Substitutions in a nanobody against Veg protein

The starting design is a 121-residue nanobody whose three CDR loops sit against a largely helical face of Veg protein from Tissierellia. All structures and binding outcomes here are computed predictions, not assay measurements.

Target: MNTKEKLAMIKKVLGNNIGRKVSLTIRRSKEEYVEIKGVIEDVFTSFFTVEVETEEQKKRTVSYSYFDVLTSQVSLKAS

Starting design: QVQLVESGGGMVQPGGSLRLSCAASGFYFLFWTMSWVRRAPGKGPEWVSTITAVLGATSYADSVKGRFTISRDNAKNTLYLQMNSLKPEDTALYYCARSDPFKPRGEYDHWGQGTQVTVSS

This is the structural model for those sequences.
């Protein structure tokens, strides 16, 4: 599969899972990761959104590209 | 070339535990739904467990729910099956299988040679 096909695959999987609870592992540096929890909110042409809850119990929308998933800068896991 | 190689089988007493591994190569592991399927002596294949592509959602046959845990390590291209509280009826040849996440469940396009699990008192 070429890169375009891989990105389309990630988009299709995420689009079929809108509303699903996930945990995201976000790479901050070579050996440093942050884990956040949220719900897959929507998918767009080049990026998707996740609704997350902050420490103050406020909800925020964060976005990541499909390329971030492909390169493991962001890893998602159904929870 | 797609390869799936199972390991970790063996003989164990009832109530025991085993961990199966399946080493995958020749394809992008992240993008494939992975399953364990077993074949008891004289019987046809029986689905055991599935873990989905990308998101890793898990499902289990009723006969193993609560005793078996499927997992995957996408960085190591490896699928696992942790089997606890083993029973004689779990005796089978265990296969690792892959499937296209957008096709109906049970349509495997590749599987390995299997690893034997024998549970006897």

Numbering is sequential along each chain, not an antibody scheme. The binder's CDR1 covers the target's N-terminal region through Tyr28 and Phe31. In CDR2, Val54 and Leu55 meet target Val13, and Leu55 forms a backbone-to-backbone hydrogen bond with target Ala78. In CDR3, Pro101 and Phe102 rest on target Met9. Each trial makes one substitution in the template, the best binder design so far.

Problem: Ala57 in CDR2 grazes target Arg20 and Ala78. Is A57F predicted to let the binder engage the target more strongly?

Solution: No, less strongly. The variant cannot be placed reliably, so its contacts are unknown; the ring may be too bulky here.

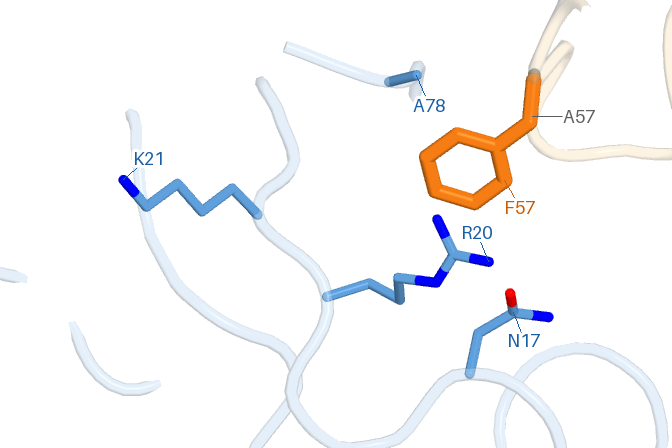
A57F near target Asn17, Arg20, Lys21 and Ala78, with the old side chain gray, the new one orange and target residues blue. Here and below, any dashes link polar atoms that lie close in one sampled model; a bond that most other predictions lack is treated as absent in the text.

Problem: Tyr28 in CDR1 lies against target Lys6. Explain what Y28D does to predicted binding.

Solution: It greatly enhances predicted binding and enters the template. Asp28 forms a salt bridge with Lys6, which probably explains the gain. Binder Phe31 also reaches target Leu70, while Phe102 leaves target Val13.

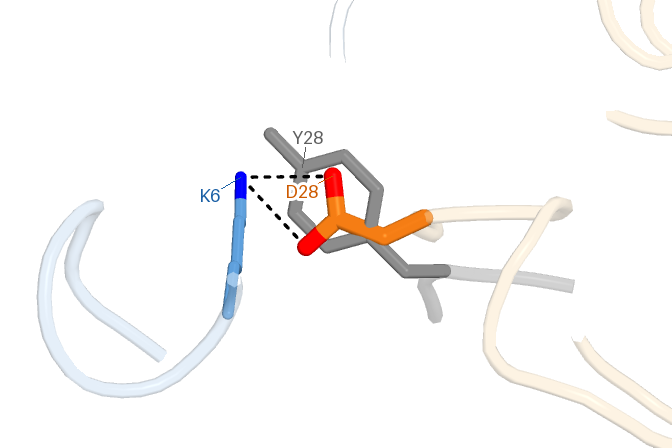
Y28D beside target Lys6.

Problem: Asp28 now pairs with target Lys6. Does D28R improve modelled binding?

Solution: No, it makes modelled binding far worse. No trustworthy pose emerges, but arginine presumably replaces attraction to the lysine with repulsion between like charges.

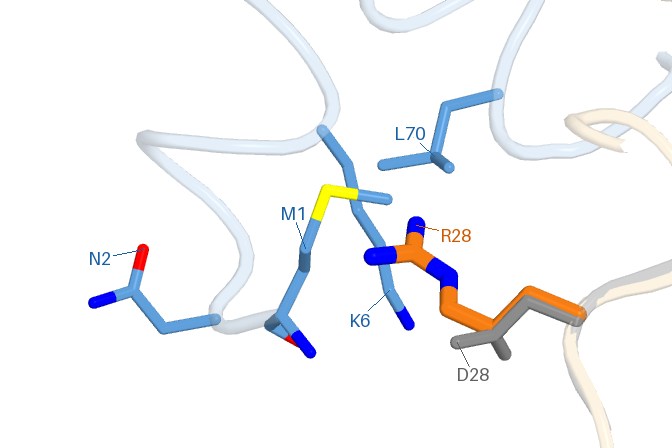
D28R laid onto the template's pose, with target Met1, Asn2, Lys6 and Leu70.

Problem: Ala57 only brushes target Arg20 and Ala78. Can I make A57D without expecting to lose binding?

Solution: No, predicted binding drops sharply. Asp57 gains a salt bridge with Arg20, but binder Leu55 loses target Ile40. The new charge pair may come at the expense of more valuable packing nearby.

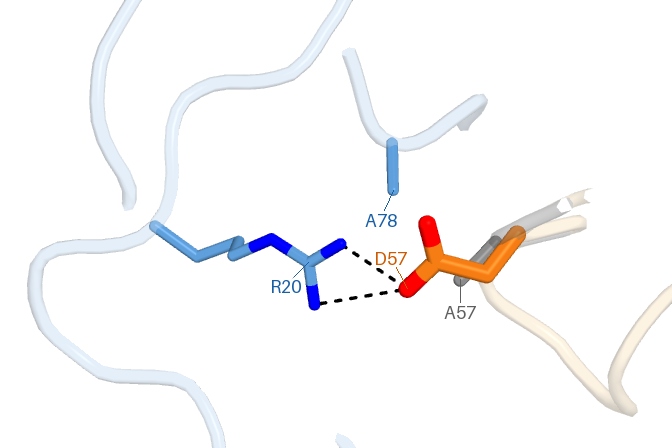
A57D with target Arg20 and Ala78.

Problem: Gly56 in CDR2 makes marginal contact with target Ala78. Compare the G56S variant with the template: which is predicted to bind more tightly?

Solution: The G56S variant, which becomes the template. Ser56 rests against Lys77 on a target strand. It may help by adding contact and making the loop less flexible than glycine does.

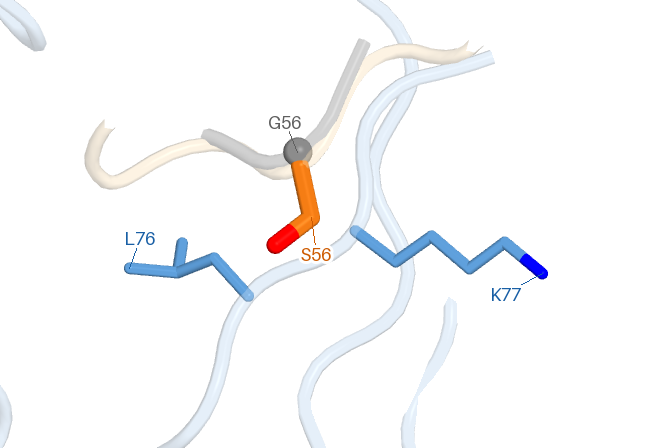
G56S beside target Leu76 and Lys77.

Problem: Ser56 touches target Lys77. Will S56P strengthen the predicted interaction?

Solution: No, the predicted interaction is much weaker. Pro56 keeps Lys77, and binder Val54 and Leu55 gain target Ile10 and Lys77 respectively. However, Leu55 loses target Val13, Ile40 and its hydrogen bond to Ala78, suggesting that proline's constrained backbone distorts the loop.

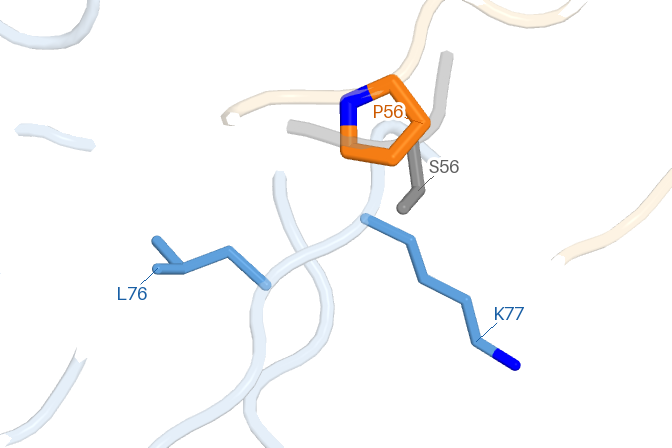
S56P beside target Leu76 and Lys77.

Problem: Leu30 in CDR1 leans on target Leu70. Explain how L30I affects computed binding.

Solution: It impairs computed binding. Ile30 has no stable target contact, although binder Phe102 regains target Val13. Branching closer to the backbone probably makes isoleucine a poorer fit, despite its similar hydrophobicity.

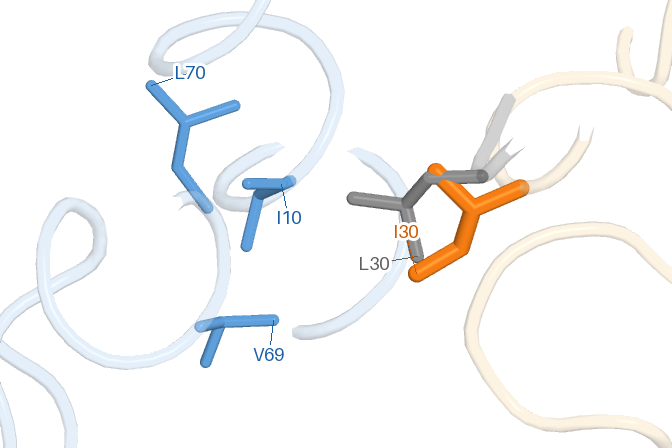
L30I with target Ile10, Val69 and Leu70.

Problem: Asp28 lies against target Lys6 and forms a salt bridge with it. Does D28L improve predicted binding?

Solution: No, the prediction is worse. Leu28 touches target Met1 and Lys6, while binder Phe31 loses Met1. Nonpolar contact apparently cannot replace the charge pair.

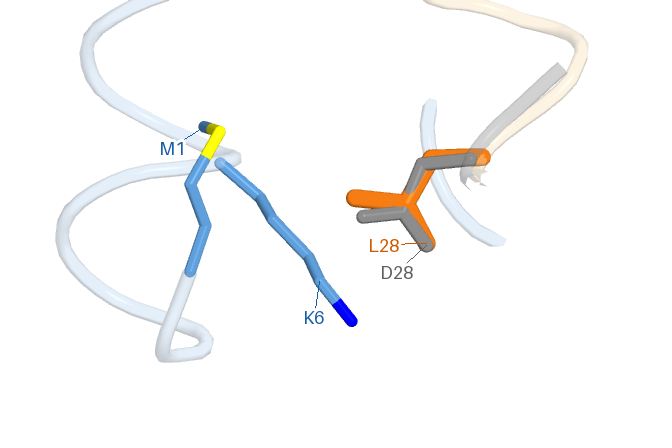
D28L with target Met1 and Lys6.

Problem: Leu55 nestles among target Val13, Asn17, Ile40 and Leu76. Can I make L55F and expect to keep binding?

Solution: No, modelled binding falls steeply. Phe55 keeps Asn17, Ile40 and the backbone bond, but trades Val13 and Leu76 for target Arg20, Val22 and Ala78; binder Val54 gains target Ile10. The ring seems to fit less well between helix and strands.

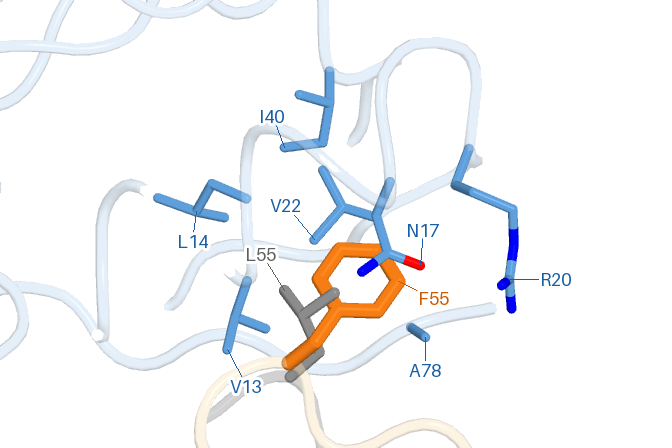
L55F among target Val13, Leu14, Asn17, Arg20, Val22, Ile40 and Ala78.

Problem: Phe31 in CDR1 covers target Met1, Lys6, Met9, Ile10 and Leu70. Which is predicted to bind more tightly, the F31N variant or the template?

Solution: The template, by a wide margin. Asn31 hydrogen-bonds to the Lys6 backbone but packs only against Met9. Although binder Leu30 and Val54 pick up Ile10, a small polar amide probably covers this greasy patch poorly.

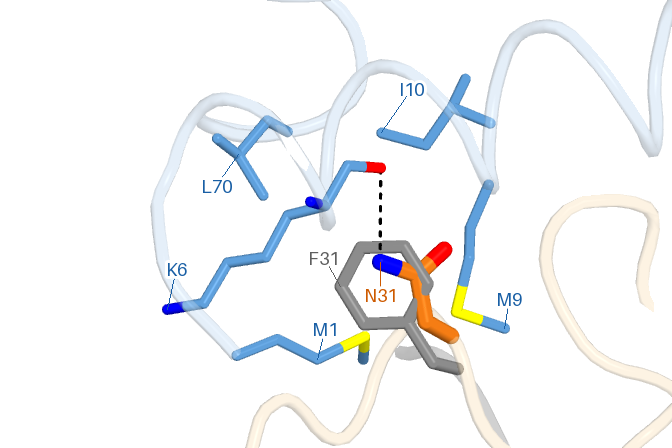
F31N with target Met1, Lys6, Met9, Ile10 and Leu70.

Problem: Ala57 sits at the fringe of target Arg20 and Ala78. Is A57G expected to make the binder engage more strongly?

Solution: No, about as strongly, so Ala57 stays. Gly57 skims the same residues, and binder Pro101 loses target Met9. Small size seems to matter more here than the methyl group itself.

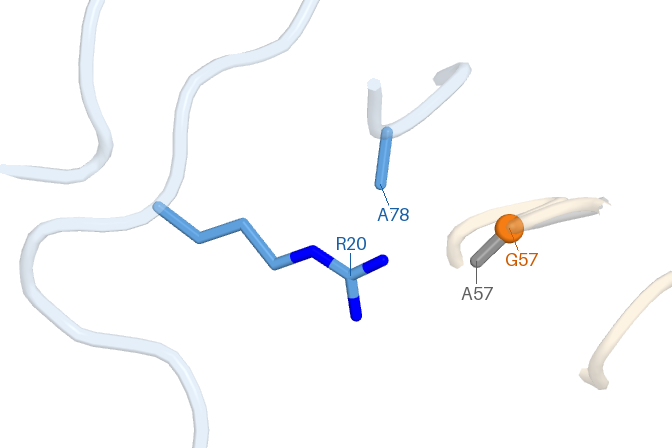
A57G with target Arg20 and Ala78.

Problem: Leu55 contacts target Val13, Asn17, Ile40 and Leu76. Explain what L55Y does to modelled binding.

Solution: It severely impairs modelled binding. Tyr55 hydrogen-bonds to Asn17 and keeps the backbone bond to target Ala78, but loses Val13, Ile40 and Leu76; binder Pro101 also leaves target Met9. The added hydrogen bond apparently cannot repay the lost hydrophobic packing.

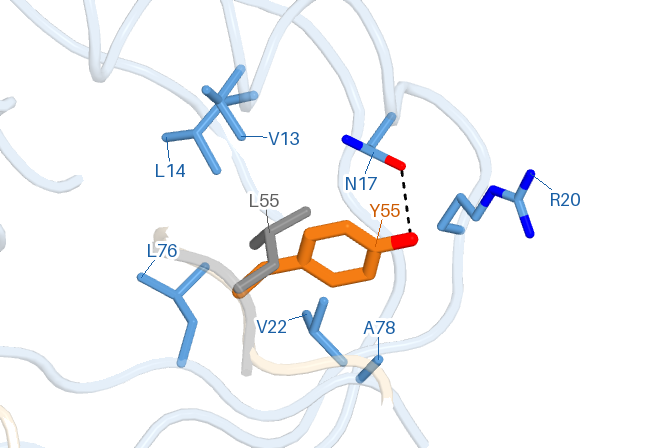
L55Y among target Val13, Leu14, Asn17, Arg20, Val22, Leu76 and Ala78.

Problem: Phe31 spans target Met1, Lys6, Met9, Ile10 and Leu70. Does F31L improve predicted binding?

Solution: Yes, and it joins the template. Leu31 keeps Lys6, Met9 and Ile10, while binder Leu30, Val54 and Phe102 gain target Val69, Ile10 and Val13 respectively. A smaller side chain that remains hydrophobic may let all three loops settle better.

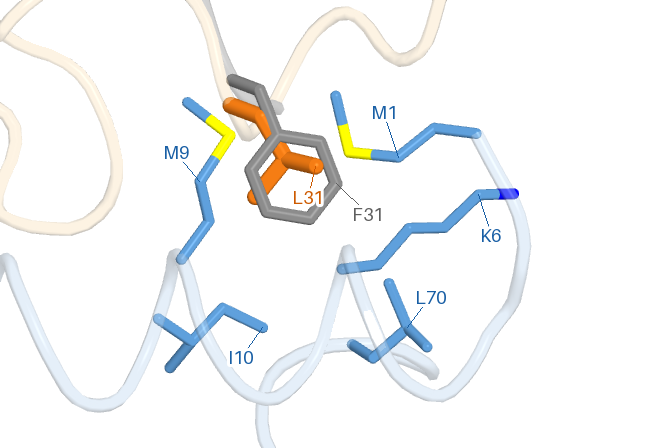
F31L with target Met1, Lys6, Met9, Ile10 and Leu70.

Problem: In this template, Ser56 only grazes target Leu76 and Lys77. Can I make S56D without expecting to lose binding?

Solution: Yes, predicted binding holds steady, though the template keeps Ser56. Asp56 lies against Lys77 without forming a salt bridge, so either small polar residue seems to serve.

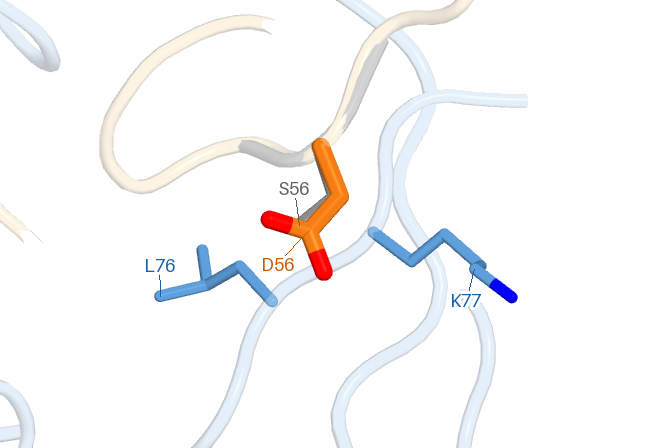
S56D beside target Leu76 and Lys77.

Problem: Pro101 in CDR3 rests on target Met9. Compare the P101M variant with the template: which is computed to bind more tightly?

Solution: Neither; they look equivalent, and Pro101 stays. Met101 also touches Met9, probably filling the same nonpolar role, although binder Leu55 loses a contact with target Leu14.

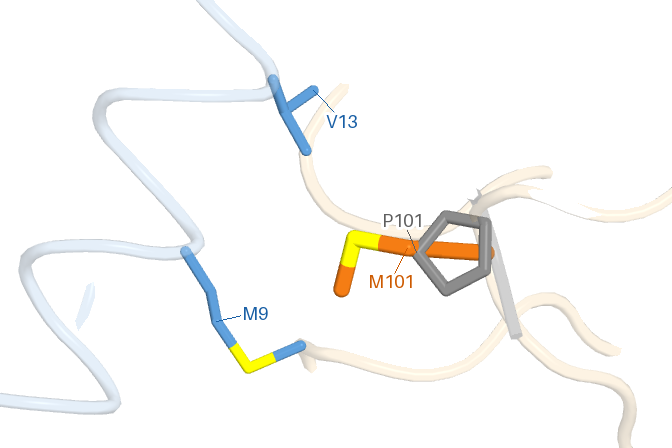
P101M with target Met9 and Val13.

Problem: Phe102 in CDR3 lies over target Lys12 and Val13. Will F102L strengthen the modelled interaction?

Solution: No, it is about as strong, and Phe102 remains. Leu102 keeps Lys12 and binder Pro101 picks up Val13, while binder Val54 and Leu55 lose target Ile10 and Val13 respectively. The aromatic ring appears dispensable.

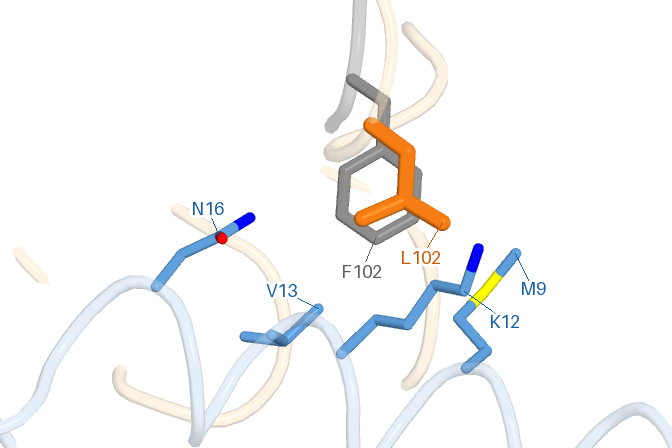
F102L with target Met9, Lys12, Val13 and Asn16.

Problem: With Leu31 in the template, Leu55 touches target Val13, Leu14, Asn17, Ile40 and Leu76. Explain what L55F does to predicted binding in this setting.

Solution: It again greatly impairs predicted binding. Phe55 keeps most contacts and the backbone bond, exchanging Leu76 for target Val22. That hardly explains so large a drop, though every aromatic tried here loses Leu76.

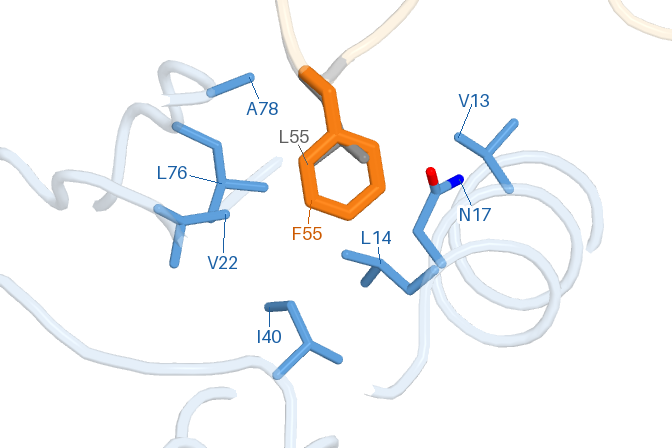
L55F among target Val13, Leu14, Asn17, Val22, Ile40, Leu76 and Ala78.

Problem: Pro101 contacts target Met9. Does P101H improve computed binding?

Solution: No, it makes computed binding worse. His101 touches target Val13 instead of Met9. The polar ring probably suits that methionine less well than proline or methionine does.

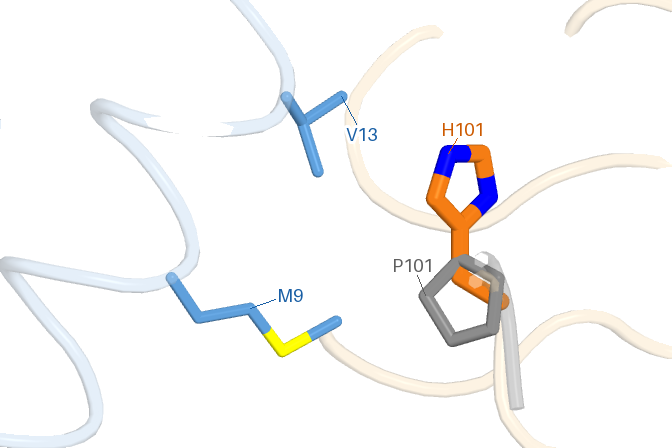
P101H with target Met9 and Val13.

The best design carries Y28D, G56S and F31L. It is predicted to bind far better than the starting design, and its interface is modelled with confidence.

Final design: QVQLVESGGGMVQPGGSLRLSCAASGFDFLLWTMSWVRRAPGKGPEWVSTITAVLSATSYADSVKGRFTISRDNAKNTLYLQMNSLKPEDTALYYCARSDPFKPRGEYDHWGQGTQVTVSS

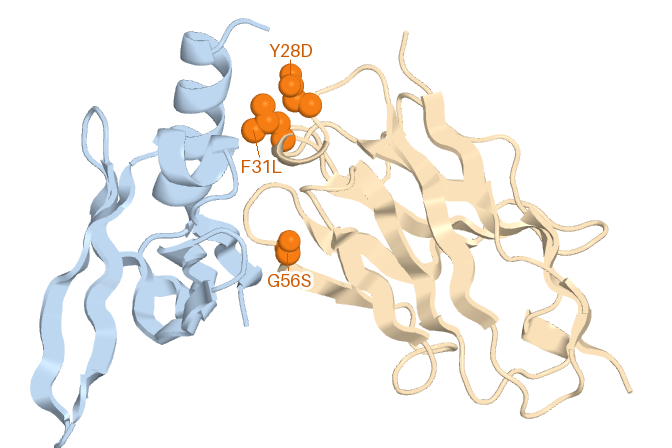
The final complex, with the target pale blue, the binder pale orange and the side chains changed from the start as orange spheres.

For this target, the predictions favor a binder with aspartate at 28 to pair with target Lys6, leucine at 31 against target Met9 and Ile10, and leucine at 55 between helix and strands, its backbone bonded to target Ala78. Around these anchors they favor leucine at 30, a small polar residue at 56, alanine or glycine at 57 and a nonpolar residue at 101. Position 102 accepts phenylalanine or leucine.

They disfavor positive or uncharged residues at 28, isoleucine at 30, asparagine at 31, aromatic rings at 55, proline at 56, larger side chains at 57 and histidine at 101. A new salt bridge or hydrogen bond is not expected to help when it costs the hydrophobic packing at 31 or 55.